The target is a restriction endonuclease domain-containing protein from unclassified Gemmatimonadota, or one domain of it: MAGMRWARLQEDVDCKLRRGAWYRVTHVAGLEAIVDVNRRPLAVPSYVIEIVSTPPHTWTVVPQRHGGARLAAELGPRYGVCPSCRHRARLEERARAMTCTRCKGRFDIAWDEDYLGDG

The starting binder is an antibody Fv: VH: EVQLVESGGGLVQPGGSLRLSCAASGFPFSAYTMNWVRQAPGKGLEWVGEIQSELESYTTHYAESVKGRFTISRDDSKNSLYLQMNSLKTEDTAVYYCARLIAALHIFNGFVPFIDPWGQGTTVTVSS VL: DIVMTQTPLSLSVTPGQPASISCKSSQSLVKYKNYNFLNWVLQKPGQSPQRLIYEASNRDSGVPDRFSGSGSGTDFTLKISRVEAEDVGVYYCMQTLGRLTFGQGTKLEIK

The predicted pose of the binder on its target:
């Protein structure tokens, strides 16, 4: 199957991939994948990414442990990352879905995912 | 198939300069951090330095023993890695290998397959 | 930097007999749950180094099953169940958790 694939960080690493953002995967080979970051390739170890074969369609809920006080003031204690355009947005508390102000897509919010929890 | 072919070695006097090349094929070269590793005669392997991808701004890192004297560069359009060696010393005498890693030391603490240098590497001899 | 220490530095083995090489790291190489950032590399006489074992225990493609890697954290072992003449060379452990560093090497010879 050579269908489309998408990757998102699943480990809290400091790299050029935005936490919570999905990137198109162009190649997978053993312990690595090549992802497309703004039309530039980046080789990424497979153990730090989650790869899916279904187009991402939910906002990732990202905890604020990496933005410090400044990002928390802008976006709150957790923020959303658009599955389509990777835009960071303030989450509407108790909302089931949100419309992205950048790409205008409407997506459910993955509140129960516990993305980058205590792992 | 993945290949890495080093060239540009030779005999040079202390204080001299030399430029090594590594031609890559069989993989998307521009996506990877590339490394130089050397082996002095009768000695073990020693990491020399790395250069990261364009997305990572071609950031370089060097072993203390070569910092300030060696410069790593790459040309992604030619699938080529380079090592410019200046102010050469007799202890720089070694076989030099290029190697592929998918994670940079500063961006990922990663387990990666590395590519053994193909062929025999390129020999640099620094002698008066 | 992470210091890698191999023992023994030299090993002379009768063909058909087992061999064992130890590698110890100055800090744990386990990260991201249970990933061990430890590799074994073989450099045969007159050849470039080649990967033998990755992630502590996984054989690379084409590596005979008489080679096995084990260990976790800071203590790792490479075993050859029955040494053959083609196994001669220098074996290195190598970590990829931080800046790339190697053990001193273990020279395997046939006796």
């Amino acid at each position: 199957m050579a269908g489309m694939r998408w990757a998102r960080l699943q480990e809290d690493v400091d790299c050029k991939l935005r936490r919570g953002a999905w990137y198109r995967v162009t190649h997978v080979a053993g312990l690595e994948a090549i992802v497309d970051v703004n039309r530039r390739p980046l080789a990424v170890p497979s153990y730090v990414i989650e790869i899916v074969s279904t187009p991402p369609h939910t906002w990732t809920v990202v905890p604020q442990r990496h933005g410090g006080a400044r990002l928390a003031a802008e976006l709150g204690p957790r923020y959303g990352v658009c599955p389509s355009c990777r835009h960071r947005a303030r989450l509407e508390e108790r909302a089931r879905a949100m419309t992205c102000t950048r790409c205008k897509g409407r997506f459910d919010i993955a509140w129960d995912e516990d993305y980058l929890g205590d792992g | 198939e993945v290949q890495l072919v080093e060239s540009g070695g030779g005999l040079v006097q202390p204080g001299g300069s030399l430029r090594l090349s590594c031609a890559a094929s069989g993989f998307p070269f521009s996506a990877y951090t590339m490394n130089w590793v050397r082996q002095a005669p009768g000695k073990g392997l020693e990491w020399v330095g790395e250069i990261q991808s364009e997305l990572e701004s071609y950031t370089t890192h060097y072993a203390e023993s070569v910092k300030g004297r060696f410069t790593i560069s790459r040309d992604d359009s030619k699938n080529s890695l380079y090592l410019q060696m200046n102010s050469l010393k007799t202890e720089d005498t070694a076989v030099y290998y290029c190697a592929r890693l998918i994670a940079a030391l500063h961006i990922f603490n990663g387990f990666v397959p590395f590519i053994d240098p193909w062929g025999q590497g390129t020999t640099v001899t620094v002698s008066s | 930097d992470i210091v890698m220490t191999q023992t023994p530095l030299s090993l002379s083995v009768t063909p058909g007999q087992p061999a064992s090489i130890s590698c110890k790291s100055s800090q744990s190489l386990v990260k991201y749950k249970n990933y061990n950032f430890l590799n074994w590399v073989l450099q045969k006489p007159g050849q470039s180094p080649q990967r033998l074992i990755y992630e502590a225990s996984n054989r690379d493609s084409g590596v005979p099953d008489r080679f096995s890697g084990s260990g976790s954290g800071t203590d790792f072992t490479l075993k050859i169940s029955r040494v053959e003449a083609e196994d001669v060379g220098v074996y290195y452990c190598m970590q990829t958790l931080g800046r790339l560093t190697f053990g001193q090497g273990t020279k395997l010879e046939i006796k």

The site includes target strand residues Glu32, Ile34, Val37 and Arg40 to Pro45, helical Tyr47 and Val48, and loop residues Val13 to Lys16 and Leu31. Numbering is sequential along each chain. All structures and binding effects are computed predictions, not measurements. Each variant is built on the running best, and its swaps carry forward only if it ranks higher.

## Variant 1

The heavy p.Ile107Trp and light p.Tyr32Asp variant ranks below the start for predicted binding. Heavy Ile107 originally lies against target Cys15, and light Tyr32 against target Val13. The new residues cannot be placed reliably. Added bulk or charge may disturb these nonpolar contacts, but neither swap is tested alone.

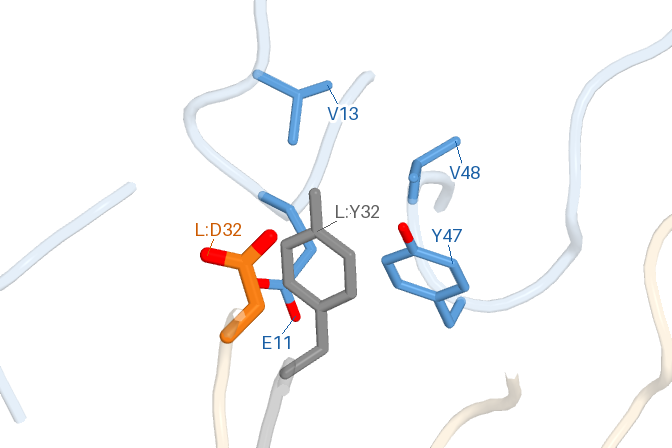
Light p.Tyr32Asp, with the old side chain gray, the new one orange, and target Glu11, Val13, Tyr47 and Val48 blue. Throughout, dashed lines are the polar contacts of just the one model drawn; a bond that most other predictions lack is treated as absent in the text.

## Variant 2

With heavy p.Ala31Leu, the binder is predicted to underperform the running best by a wide margin. In CDR-H1, Ala31 nestles among target Ile34, Pro41, Leu42 and Ala43, forming a backbone-to-backbone hydrogen bond with Ala43. Leucine has no dependable pose and is probably too large for such a close approach.

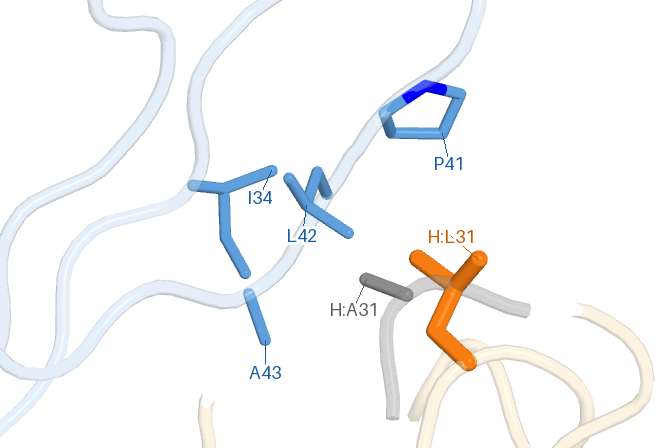
Heavy p.Ala31Leu with target Ile34, Pro41, Leu42 and Ala43.

## Variant 3

For light p.Tyr35Leu with light p.Phe37Ser, modelled binding is weaker than that of the running best. Both original CDR-L1 rings rest on target Tyr47, while their replacements' positions are uncertain. Removing both aromatics plausibly leaves that tyrosine poorly covered.

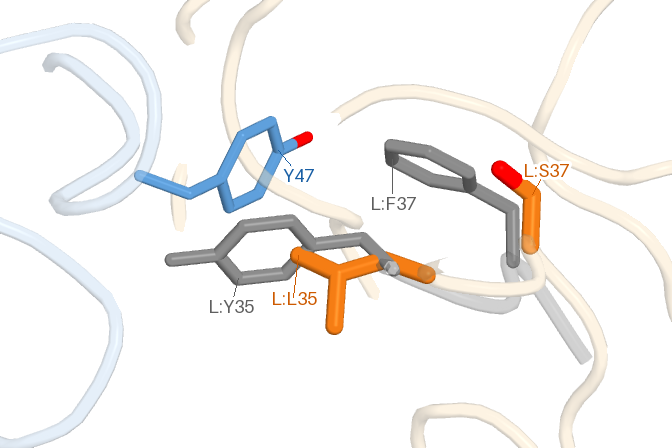
Light p.Tyr35Leu and p.Phe37Ser, overlaid on the earlier design's pose, with target Tyr47.

## Variant 4

Benchmarked against the running best, heavy p.Glu56Asp ranks lower for predicted binding. Glu56, in CDR-H2, only grazes target Lys16 and Leu42. Aspartate keeps the charge but may reach the lysine less easily, although such faint contacts and an unresolved new pose explain little.

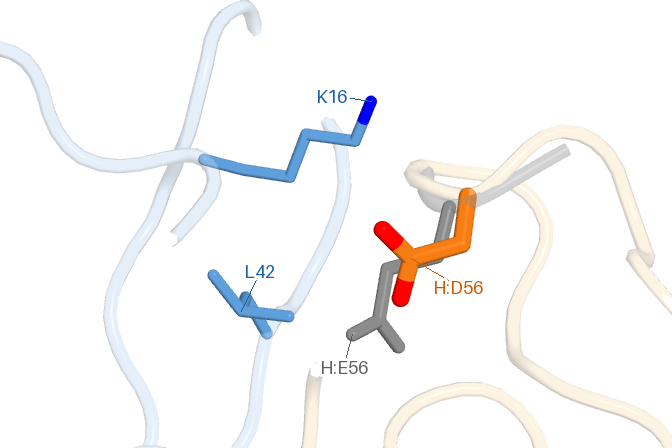
Heavy p.Glu56Asp with target Lys16 and Leu42.

## Variant 5

Carrying heavy p.Leu55Asp and light p.Phe37Tyr, the binder falls far short of the running best in the predictions. Heavy Leu55, in CDR-H2, sits among target Lys16, Val37, Arg40 and Leu42, and light Phe37 meets target Tyr47. Neither replacement is placed with confidence. Burying aspartate beside valine and leucine could be costly despite the basic neighbours, though the added light-chain hydroxyl may also contribute.

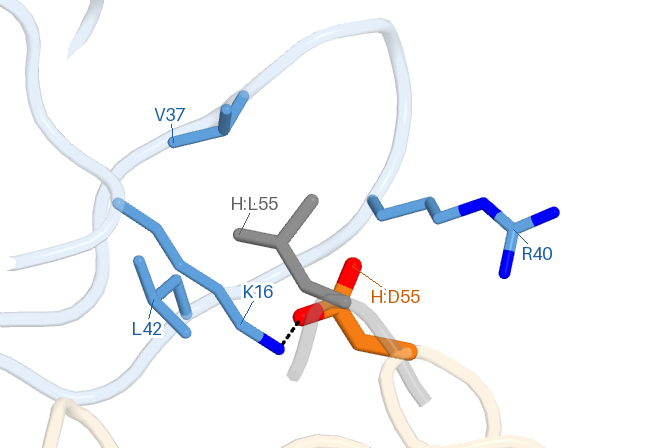
Heavy p.Leu55Asp with target Lys16, Val37, Arg40 and Leu42.

## Variant 6

For heavy p.Leu55Val, predicted binding is far stronger than that of the running best, and the swap is kept. Valine touches the same target residues as leucine: Lys16, Val37, Arg40 and Leu42. The contacts alone therefore do not explain the gain, but a shorter hydrophobic side chain may fit this pocket with less strain.

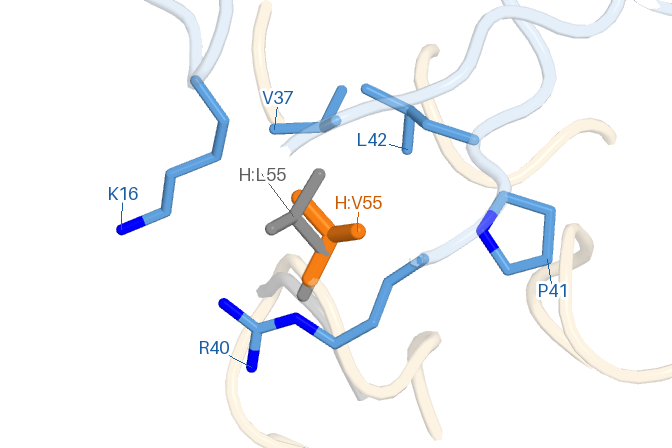
Heavy p.Leu55Val with target Lys16, Val37, Arg40 and Leu42.

## Variant 7

The heavy p.Val55Tyr and heavy p.Val112Tyr variant ranks far below the running best for computed binding. Tyr55 retains target Lys16, Val37 and Leu42 and hydrogen-bonds to the Lys16 backbone, but loses Arg40. In CDR-H3, Tyr112 gives up valine's contact with target Pro45. Either ring may be too bulky for its position.

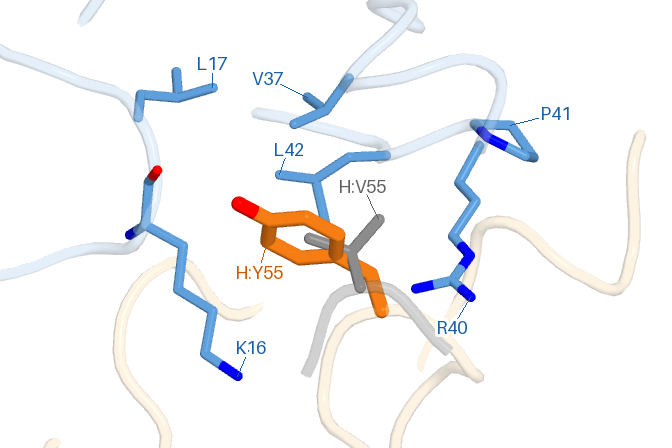
Heavy p.Val55Tyr with target Lys16, Val37, Arg40 and Leu42.

## Variant 8

With heavy p.Pro113Tyr, the binder is predicted to perform like the running best. Pro113 of CDR-H3 touches target Leu31 in the starting design but has no stable partner in the running best. Tyrosine reaches target Leu31, Pro45 and Tyr47, yet the added contact brings no evident benefit, and the swap is set aside.

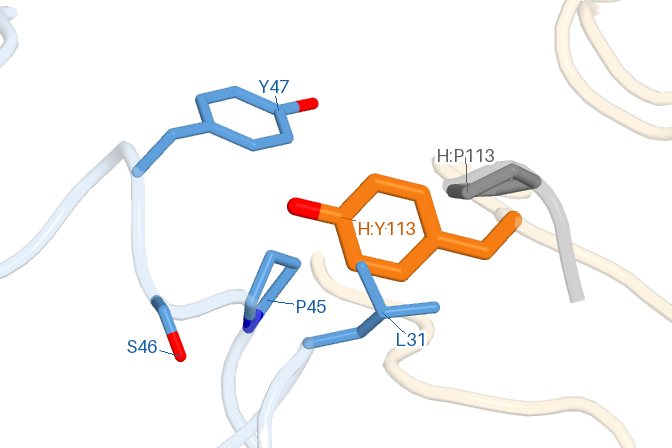
Heavy p.Pro113Tyr with target Leu31, Pro45, Ser46 and Tyr47.

## Variant 9

For heavy p.Tyr32Phe, modelled binding is on par with that of the running best. This CDR-H1 ring still lies against target Glu32, Ile34 and Ala43, but its hydrogen bond to Glu32 disappears. The hydroxyl seems dispensable, perhaps because water can satisfy the glutamate equally well.

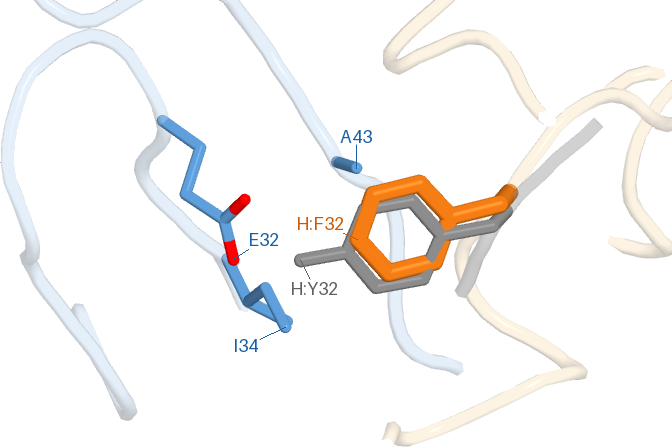
Heavy p.Tyr32Phe with target Glu32, Ile34 and Ala43.

## Variant 10

Heavy p.Arg100Asn ranks about level with the running best for predicted binding. Neither residue at this CDR-H3 position engages the target consistently, which may be why losing the positive charge matters little.

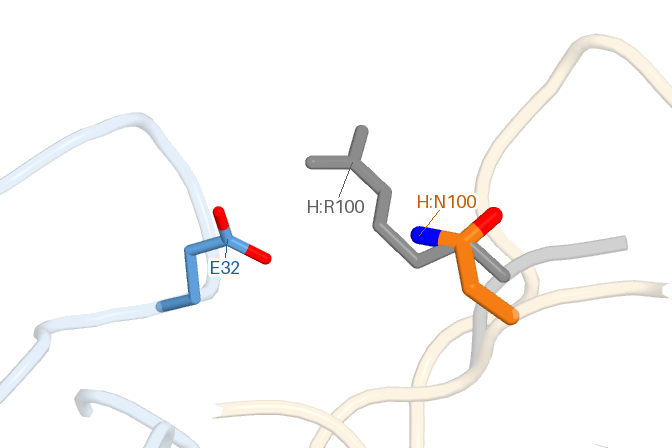
Heavy p.Arg100Asn with target Glu32.

## Variant 11

With heavy p.Ala103Val and heavy p.Phe108Tyr, both in CDR-H3, the binder is expected to perform like the running best. Ala103 brushes target Ala43, and valine adds only a glancing touch on Leu42. Phe108 contacts the target in the starting design, but here neither it nor tyrosine does so steadily. Both positions appear peripheral in this background.

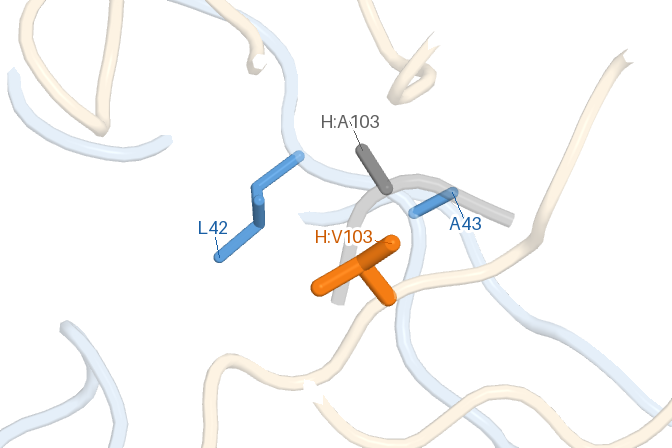
Heavy p.Ala103Val with target Leu42 and Ala43.

## Variant 12

For heavy p.Val55Trp, computed binding is far weaker than that of the running best. Valine fits among target Lys16, Val37, Arg40 and Leu42, whereas tryptophan finds no reliable placement. This single swap suggests that the pocket limits size even for hydrophobic side chains.

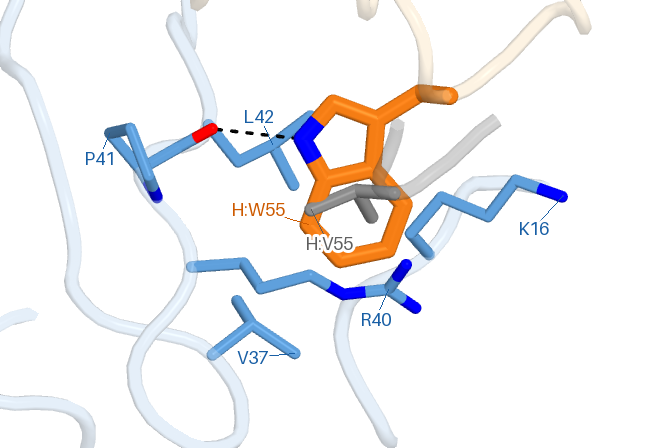
Heavy p.Val55Trp with target Lys16, Val37, Arg40 and Leu42.

## Variant 13

Benchmarked against the running best, light p.Phe37Leu ranks about equally for predicted binding. Phenylalanine rests on target Tyr47, while leucine only skims it. Close aromatic contact from this position therefore appears unnecessary.

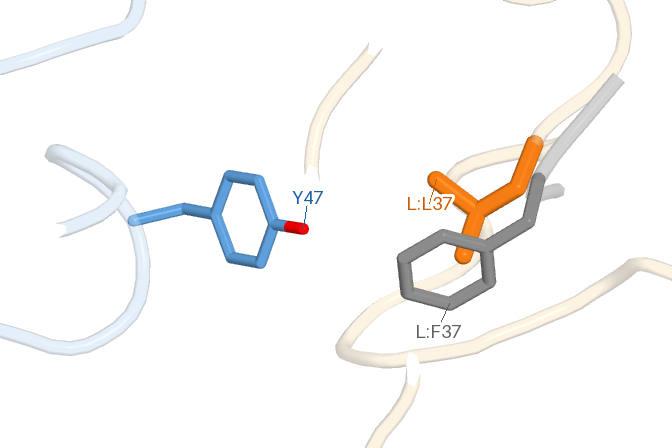
Light p.Phe37Leu with target Tyr47.

## Variant 14

Carrying heavy p.Pro113Tyr and light p.Tyr35His, the binder is predicted to outperform the running best, and both swaps are kept. Heavy Tyr113 meets target Tyr47 where proline has no lasting contact, and light His35 preserves its predecessor's contact with the same ring. Since the heavy swap alone is neutral in variant 8, the gain probably comes from histidine or from the pairing. The smaller ring might leave room for the incoming tyrosine.

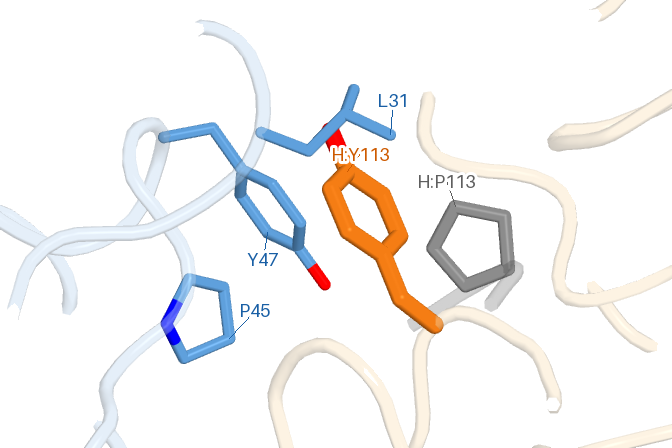
Heavy p.Pro113Tyr with target Leu31, Pro45 and Tyr47.

## Variant 15

For heavy p.Val55Glu, modelled binding is far weaker than that of the running best. Glutamate keeps contact with target Lys16, Val37 and Arg40 and forms a salt bridge with Arg40, but loses Leu42. The ion pair apparently cannot repay the lost nonpolar packing and the cost of stripping water from a carboxylate.

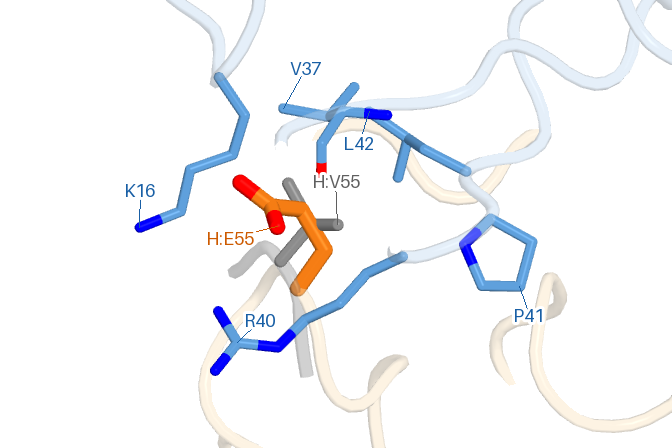
Heavy p.Val55Glu with target Lys16, Val37, Arg40 and Leu42.

## Variant 16

Heavy p.Leu105Gly ranks above the running best for predicted binding and is carried forward. In CDR-H3, Leu105 presses against target Cys15, Leu42, Val44 and Pro45, whereas glycine merely grazes Asp14 and Cys15. Meanwhile, heavy Ile102 and Ala104 gain contact with target Pro45, and light Phe37 leaves target Tyr47. Glycine's small size and flexibility may let the loop settle more favorably.

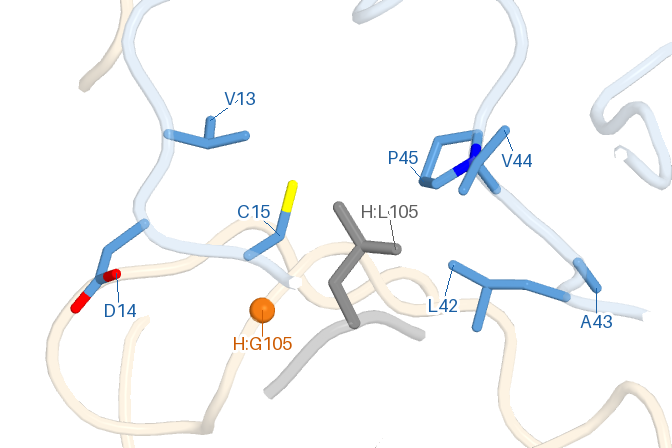
Heavy p.Leu105Gly with target Asp14, Cys15, Leu42, Val44 and Pro45.

## Variant 17

With heavy p.Ser30Arg, the binder is predicted to perform like the running best. In CDR-H1, arginine turns serine's faint touch on target Pro41 into fuller packing, and heavy Ile102 gains target Val44. The cost of ordering a long side chain may offset these contacts, and serine stays.

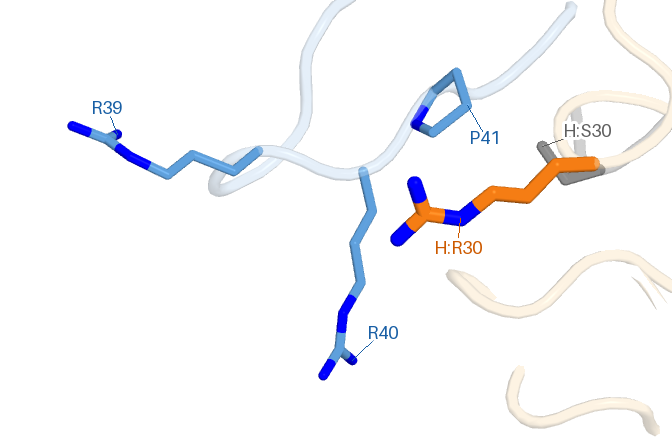
Heavy p.Ser30Arg with target Arg39, Arg40 and Pro41.

## Final design

Variant 16 is the overall best, combining heavy p.Leu55Val, p.Leu105Gly and p.Pro113Tyr with light p.Tyr35His. Its interface is confidently modelled, and its predicted binding ranks far above the start.

Final sequence: VH: EVQLVESGGGLVQPGGSLRLSCAASGFPFSAYTMNWVRQAPGKGLEWVGEIQSEVESYTTHYAESVKGRFTISRDDSKNSLYLQMNSLKTEDTAVYYCARLIAAGHIFNGFVYFIDPWGQGTTVTVSS VL: DIVMTQTPLSLSVTPGQPASISCKSSQSLVKYKNHNFLNWVLQKPGQSPQRLIYEASNRDSGVPDRFSGSGSGTDFTLKISRVEAEDVGVYYCMQTLGRLTFGQGTKLEIK

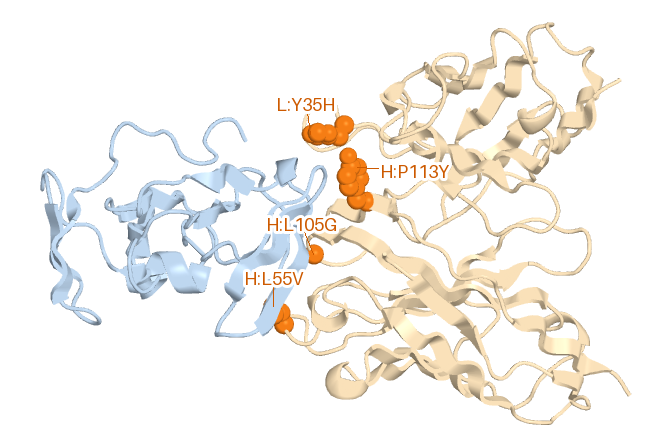
The final complex, with the target pale blue, the binder pale orange and side chains that differ from the start as orange spheres.

## What the target favors

The predictions most clearly favor a compact hydrophobic residue at heavy 55, facing target Lys16, Val37, Arg40 and Leu42, with valine the best tried. They also favor small alanine at heavy 31 against the target strand, glutamate over aspartate at heavy 56, and glycine at heavy 105, with its neighbours covering target Pro45. Heavy 32 accepts tyrosine or phenylalanine. Around target Tyr47, heavy Tyr113 paired with light His35 is preferred.

The predictions argue against large rings or negative charge at heavy 55, bulk at heavy 31, and removing the rings at light 35 and 37 together. Overall, they appear to reward side chains that fit the available space more than an added hydrogen bond, salt bridge or contact.